Side-chain changes in a nanobody against a Xanthomonadaceae nucleotidyltransferase domain protein

The site considered here mixes aromatic and aliphatic side chains with acidic and hydroxyl-bearing ones, so a binder must balance the benefit of covering oily surface against the cost of stripping water from polar groups. It belongs to a polymerase beta nucleotidyltransferase domain-containing protein from Xanthomonadaceae, and the binder is a 123-residue nanobody. All structures and outcomes are computed, not measured, and real binding may differ.

Target sequence: MDLEVIEAVLLKWARQEPIIAKIHLFGSRLRGDHRPDSDIDIAVELDLSAAPGVDFSDGFATFSRYSEHWEAELAQRLPIPVDLEFYHGPEETPILHAGLERSGKLIYEKFR

Starting nanobody: QVQLVESGGGLVQPGGSLRLSCAASGRGFEKNAINWVRQPPGKGLEWVSGISGDGNAPVYADSVEGRFTIIRDNDKKMVYLQMTSLKTEDTAVYYCAKDSPYALFWRLQLGSEGQGTQVTVSS

Modelled complex:
């Protein structure tokens, strides 16, 4: 499946989810050194103002509540599993931040 | 600076009950919300429950709501997780944290967080 087709599916999905603020593609599929069965790696940033309920964990609880549901939805739309990771800036998520700086691609931004 | 130490884990049968304790030391405990997170074998961290600093706003993951109760005692500097109707999928190491669970992951990598408390639900 071409990377452009994957991005189009992810974009359509993200637009349906009001608590997603941004989606970044990263990992081996973006670098082009992936195996055919490699997961699709996506970093997700949240708009917590759109989330129901209270989050005392700076977004982690909200991400945990939805991540399995989101991965299940995407499994219905893509033949390759999506691995969702929570990105919360360079100070809270420094390893993921470094990976995104090296080879990440912003594919969706809610407030663009 | 607040330090948190977990205790009360153990081996229980499915359907059993267990109460975890989170003991705080240092100052400022009552100003912070506290979260329970868990790490099942071979998996990443999973949020379980959180409670506001004044103890009046408990919240729960869907997977534990109705079975677990988070309680806070600011006079004793304690947070508890009362677990009932335990299932094998509740097997994990449990941690309490005042920060985001990702910050807990960093402290675990650096060896600055405690060992957590192991809960094993097995027949």
């Amino acid at each position: 499946m071409d990377l452009e087709v994957i991005e189009a599916v992810l974009l359509k999905w993200a637009r349906q989810e009001p608590i997603i603020a941004k989606i970044h593609l990263f990992g081996s599929r973006l670098r082009g050194d992936h195996r055919p069965d490699s997961d699709i790696d996506i970093a997700v940033e949240l708009d917590l103002s759109a989330a129901p309920g209270v989050d005392f964990s700076d977004g982690f609880a909200t991400f945990s509540r939805y991540s399995e549901h989101w991965e299940a939805e995407l499994a219905q739309r893509l033949p390759i599993p999506v691995d969702l990771e929570f990105y919360h800036g360079p100070e809270e998520t420094p390893i993921l931040h470094a990976g995104l700086e090296r080879s990440g691609k912003l594919i969706y931004e809610k407030f663009r | 600076q607040v330090q948190l130490v977990e205790s009360g884990g153990g081996l229980v049968q499915p359907g059993g009950s267990l109460r975890l304790s989170c003991a705080a030391s240092g100052r400022g405990f009552e100003k912070n919300a506290i979260n329970w997170v868990r790490q099942p074998p071979g998996k990443g961290l999973e949020w379980v429950s959180g409670i506001s600093g004044d103890g009046n706003a408990p919240v729960y993951a869907d997977s534990v709501e109705g079975r677990f109760t988070i309680i806070r005692d600011n006079d004793k500097k304690m947070v508890y997780l009362q677990m009932t109707s335990l299932k094998t999928e509740d097997t994990a190491v449990y941690y309490c944290a005042k920060d985001s669970p990702y910050a807990l992951f960093w402290r675990l990598q650096l060896g600055s967080e405690g060992q957590g408390t192991q809960v094993t639900v097995s027949s």

Numbering is sequential along each chain and follows no antibody scheme. Each step changes the binder, starting from the best design so far, and is judged against that design.

The first step makes A33F/P101V/Y102S in the starting design, which has no reliable placement on the target and hence no assignable contacts. Together these changes push predicted binding downward. The variant cannot be placed either, so contacts offer no explanation.

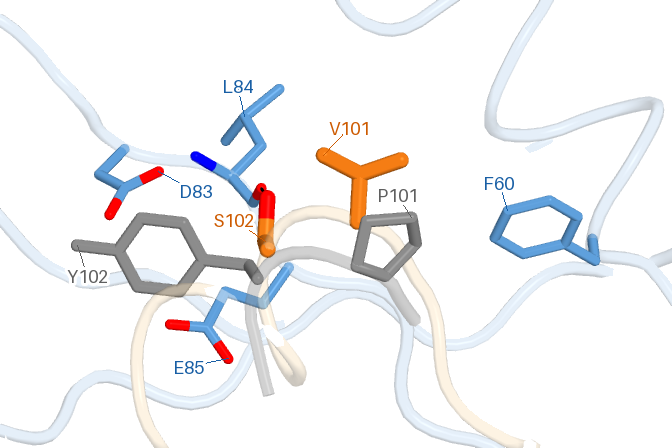
Y102S and P101V near target F60, D83, L84 and E85, with the old binder laid onto the new pose (old side chains gray, new ones orange, target residues blue). Here and below, any dashes link polar atoms that lie close in one sampled model; the text follows the consensus of the predictions, so the two can differ.

G50Y puts a phenol ring where the starting design has no side chain. It is a predicted loss for binding. The pose remains uncertain, and crowding is only a possible cause.

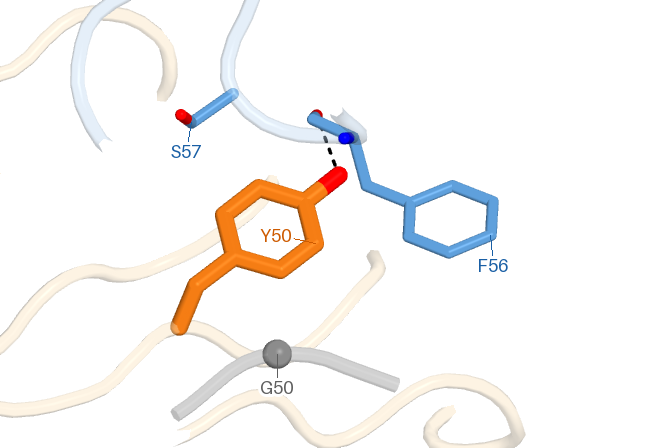
G50Y beside target F56 and S57.

I51D/S52Y introduces a charge and a ring at neighboring positions, also without known contacts. The computed verdict is that binding worsens. No dependable pose emerges to show why, and the starting design stays.

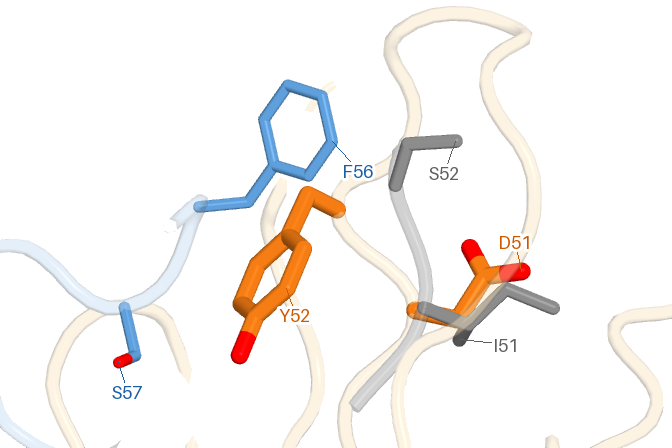
S52Y and I51D near target F56 and S57, with the old binder laid onto the new pose.

Y102L/A103K alters two residues of the third hypervariable loop whose partners are undefined. The result is likely a better binder than the best design so far, by prediction, and is carried forward. A pose now emerges, with L102 against target F60, F86, H88 and E92, and K103 against target E92. Leucine plausibly suits the aromatic cluster and lysine the acid, but this step does not separate their effects.

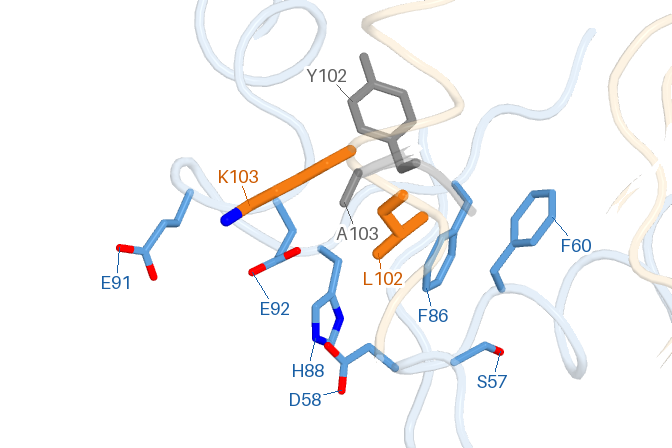
Y102L/A103K among target S57, D58, F60, F86, H88, E91 and E92.

P101F replaces a proline that rests on target S57 and F60. It drives predicted binding sharply downward. The binder loses its defined placement, perhaps because proline both shapes the loop and fits a space too small for phenylalanine.

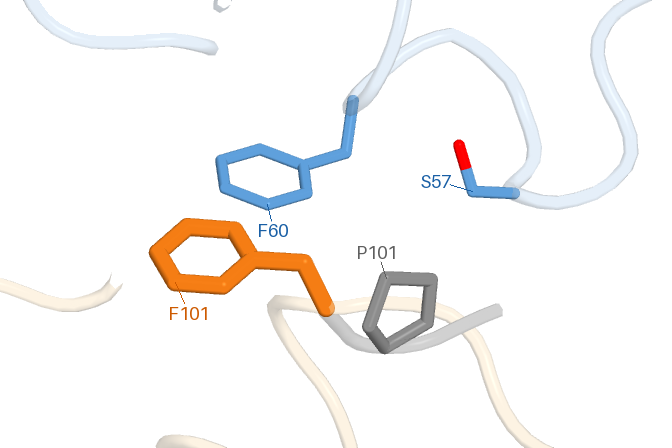
P101F beside target S57 and F60.

F105L changes a residue with no consistent partner on the target. It is a gain for modelled binding and is kept. L105 only grazes target F60, too little contact to explain the improvement.

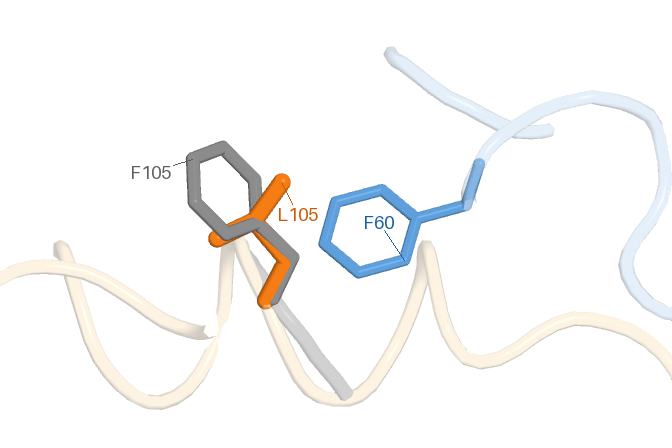
F105L beside target F60.

I51V/P58A/W106L comes next. Beforehand, I51 brushes target F56, P58 has no lasting contact, and W106 lies on target P94 and I95. Predicted binding improves, and all three changes are carried forward. V51 and A58 lightly touch target F56, L106 keeps the tryptophan's partners, and binder S100 no longer presses on target D58. Leucine may match the aliphatic patch well, though no single change can take the credit.

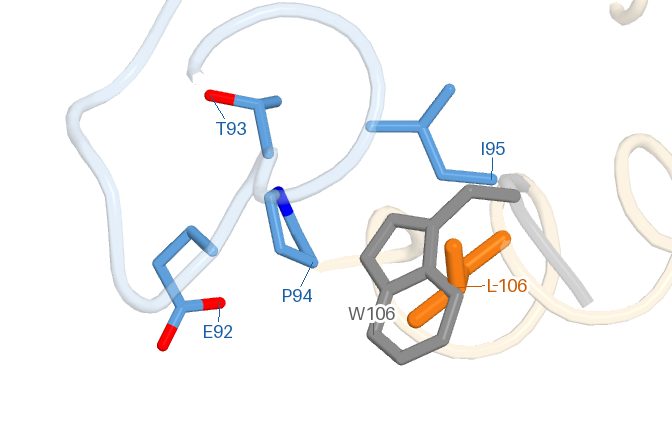
W106L with target E92, T93, P94 and I95.

G50F/P101F places rings at a glycine that skims target F56 and at the proline on target S57 and F60. The prediction is a far poorer binder than the best design so far. No reliable pose remains, as with P101F alone.

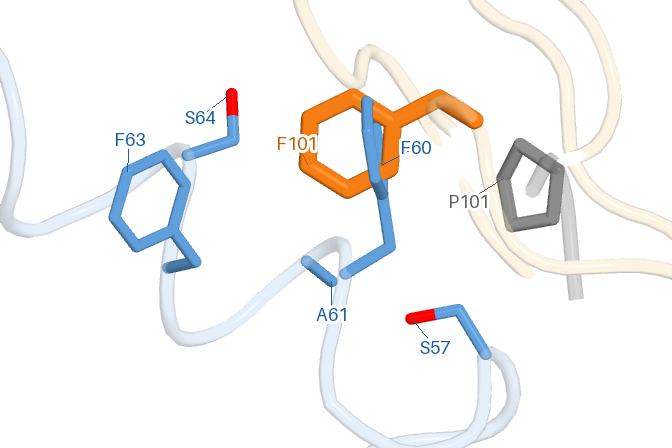
P101F near target S57, F60, A61, F63 and S64, with the variant laid onto the earlier design's pose.

V51F/P101L/L106Y enlarges residues that respectively brush target F56, sit on target S57 and F60, and cover target P94 and I95. The set pushes computed binding far downward. The placement becomes uncertain, and loss of the proline is a plausible contributor.

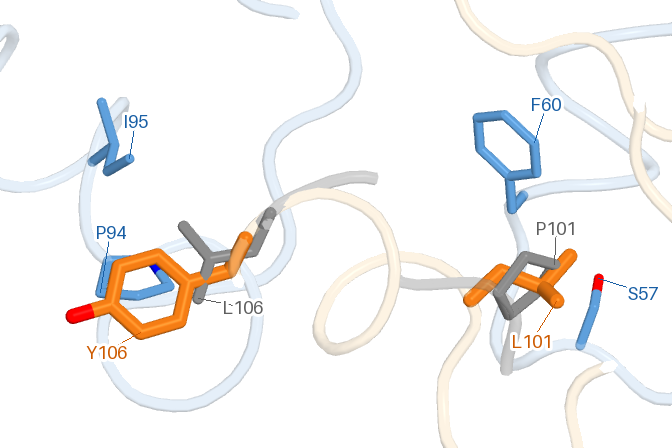
P101L and L106Y with target S57, F60, P94 and I95.

S100A/L102P changes a serine lightly touching target S57, D58 and E92, and the leucine nestled among target F60, F86, H88, E92 and T93. It is a large predicted loss for binding. P102 does not reach target F86 or H88, A100 loses target D58, and binder L45 comes off target F60. Proline probably covers the cluster less fully and may also bend the loop.

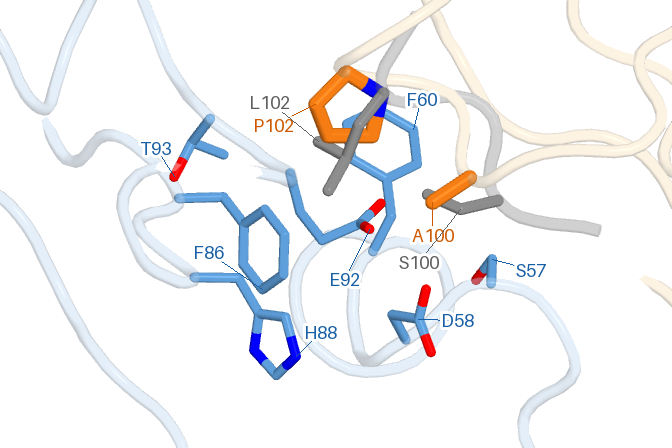
L102P and S100A among target S57, D58, F60, F86, H88, E92 and T93.

G50F alone replaces the glycine at the edge of target F56. The modelled verdict is much worsened binding. The binder can no longer be placed with confidence. Taken with G50Y, this suggests that position 50 lacks room for a ring.

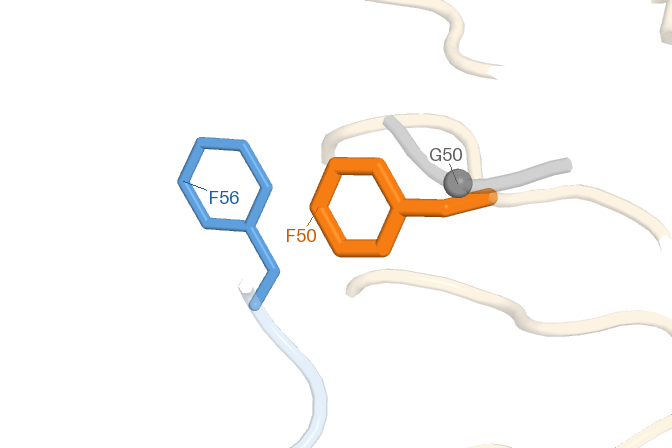
G50F beside target F56.

A33P/S100G/L106Y changes the alanine against target F56, the serine skimming target S57, D58 and E92, and the leucine on target P94 and I95. The variant is expected to bind less well than the best design so far. P33 and Y106 keep the same partners, while G100 lightly meets target F56, S57 and D58. Such similar contacts explain little, although proline and glycine could both alter the backbone.

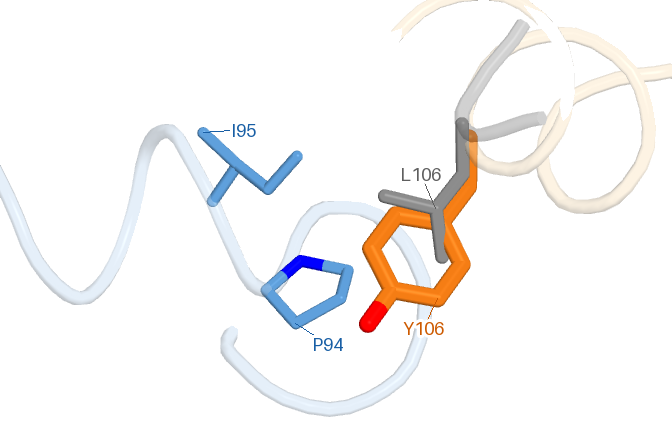
L106Y with target P94 and I95.

S100L/L106Y repeats the tyrosine over target P94 and I95 and enlarges the serine bordering target S57, D58 and E92. The pair sends predicted binding steeply downward. Yet contact grows: L100 presses on the serine's partners, binder K103 regains packing against target E92, and Y106 holds its patch. Covering acidic groups with a hydrocarbon may cost more in lost hydration than the packing repays.

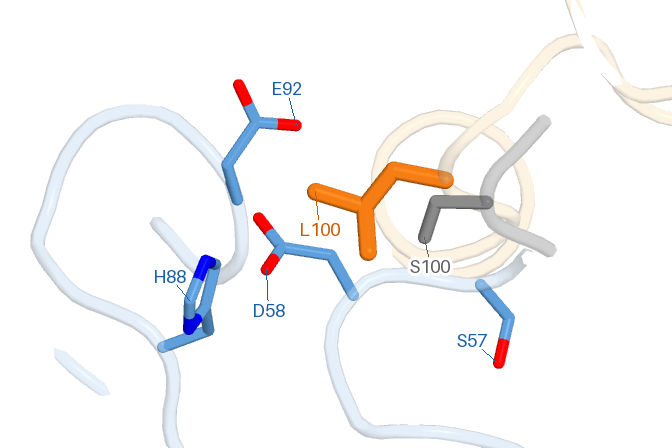
S100L among target S57, D58, H88 and E92.

A57Y enlarges a binder alanine that lies against target F56. It is binding-neutral in the prediction and is not kept. Y57 meets the same residue, so the added ring apparently brings no net benefit.

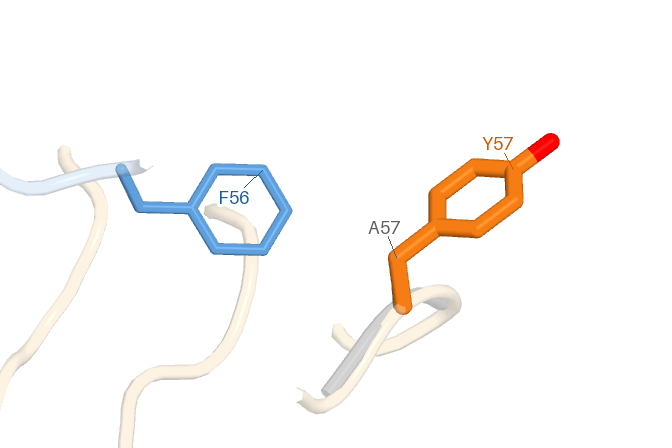
A57Y beside target F56.

D99N/L110R removes a negative charge in glancing contact with target F56 and S57, and adds a positive one at the fringe of target I95. Computed binding holds steady, and the pair is not adopted. The same faint contacts persist, suggesting that both positions are peripheral.

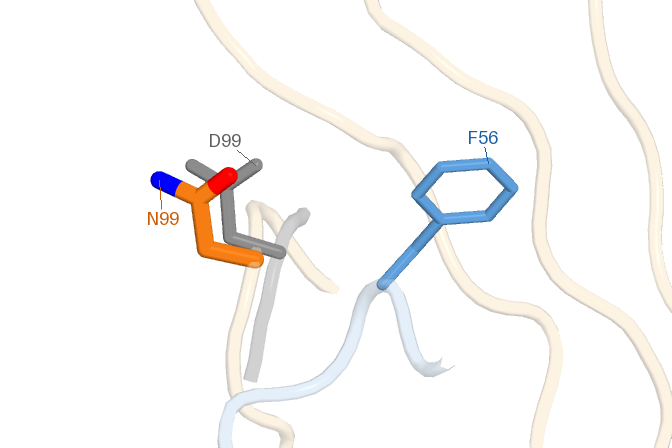
D99N beside target F56.

P101A/L106K trims the proline on target S57 and F60 and puts a charge in place of the leucine on target P94 and I95. This is predicted to be a much poorer binder than the best design so far. A101 only just reaches its partners, and K106 loses target I95. Both changes thin the nonpolar packing, and either could be responsible.

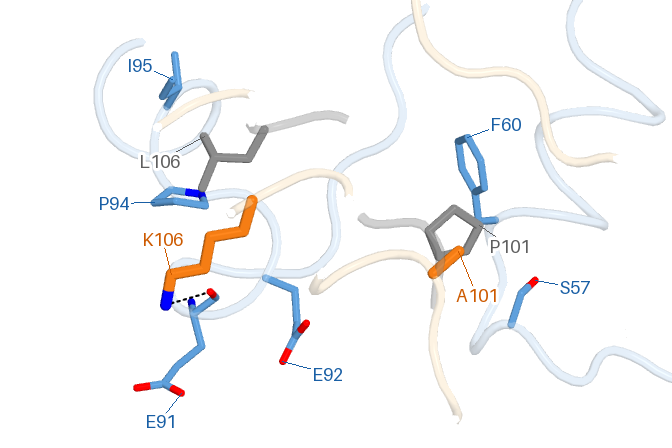
L106K and P101A with target S57, F60, E91, E92, P94 and I95.

A57V puts a branched side chain in place of the alanine against target F56. It leaves predicted binding essentially where it was, and alanine stays. V57 keeps the contact, and the similar results for alanine, valine and tyrosine suggest spare room here.

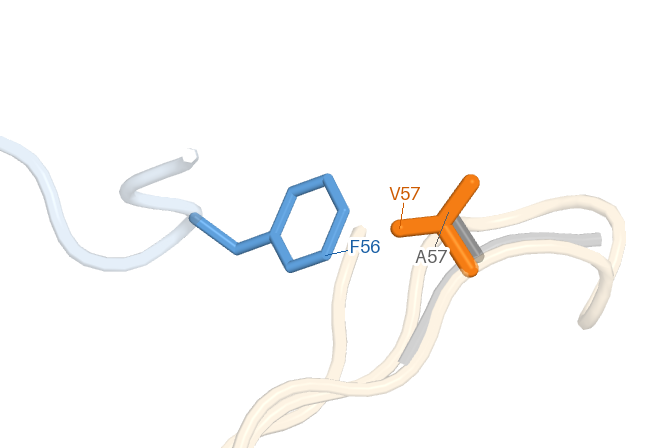
A57V beside target F56.

L102A shortens the leucine that meets target F60, F86, H88, E92 and T93. It is a loss for modelled binding. A102 retains only target E92, and a new hydrogen bond from binder S100 to that glutamate does not make up the difference. This isolated change supports the inference that leucine contributes by reaching the aromatic cluster.

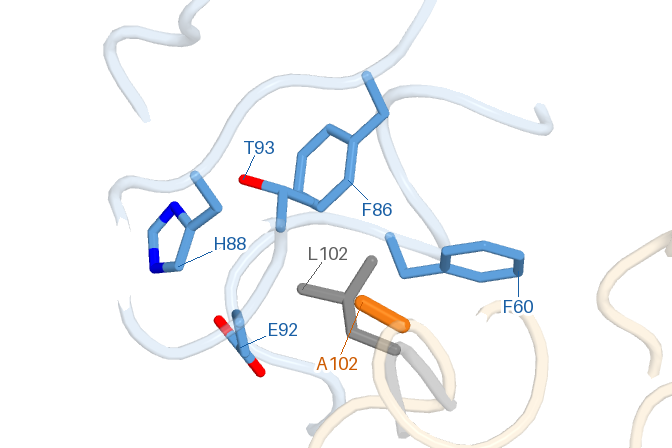
L102A among target F60, F86, H88, E92 and T93.

S52W/L105D replaces a serine lying against target F56 and a leucine grazing target F60. The predicted verdict is that binding worsens greatly. No trustworthy pose survives. Tryptophan may crowd target F56, or aspartate may be poorly hydrated beside target F60, but the two effects cannot be separated.

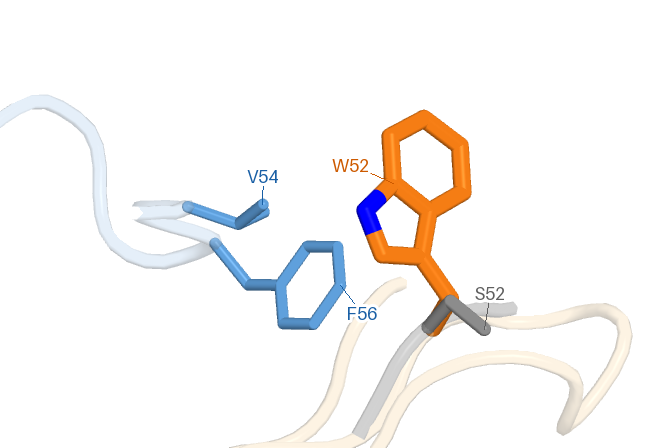
S52W near target V54 and F56, with the variant laid onto the earlier design's pose.

The best design overall carries I51V/P58A/Y102L/A103K/F105L/W106L. It is predicted to bind far better than the start, with moderate confidence in the modelled interface.

Final nanobody: QVQLVESGGGLVQPGGSLRLSCAASGRGFEKNAINWVRQPPGKGLEWVSGVSGDGNAAVYADSVEGRFTIIRDNDKKMVYLQMTSLKTEDTAVYYCAKDSPLKLLLRLQLGSEGQGTQVTVSS

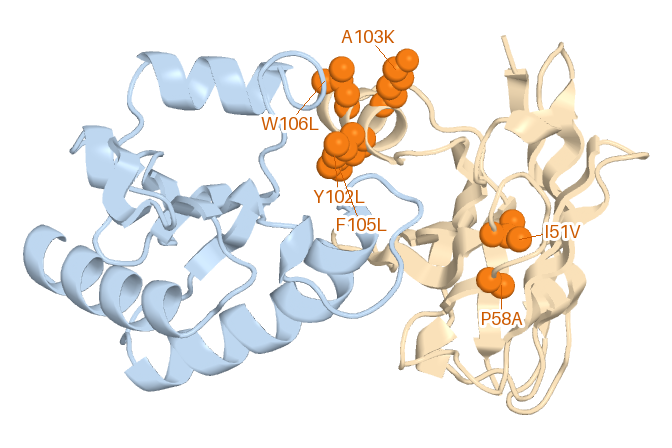
The whole final complex, with the target pale blue, the binder pale orange and the side chains that differ from the start as orange spheres.

The predictions favor compact, mostly nonpolar side chains over this target's hydrophobic patches. Binder A33, S52, A57 and V59 surround target F56, whose backbone forms a hydrogen bond with binder N35. Binder L45 and W47 lie on target F60, and W47 also meets target A61 and hydrogen-bonds through its backbone to target S64. In the binder's third loop, single changes support proline at 101, against target S57 and F60, and leucine at 102, reaching target F60, F86 and H88. Leucine is also preferred to phenylalanine at 105. Binder L106 covers target P94 and I95, with binder Q109 also on the latter, although the evidence for L106 and K103 comes only from combined changes.

The predictions disfavor rings at binder positions 50 and 101 and a shortened side chain at 102. Less certainly, they argue against bulk at 52, a large hydrophobic residue at 100 beside the target's acids, and charge at 105 or 106. Binder position 57 accepts larger side chains with no expected gain.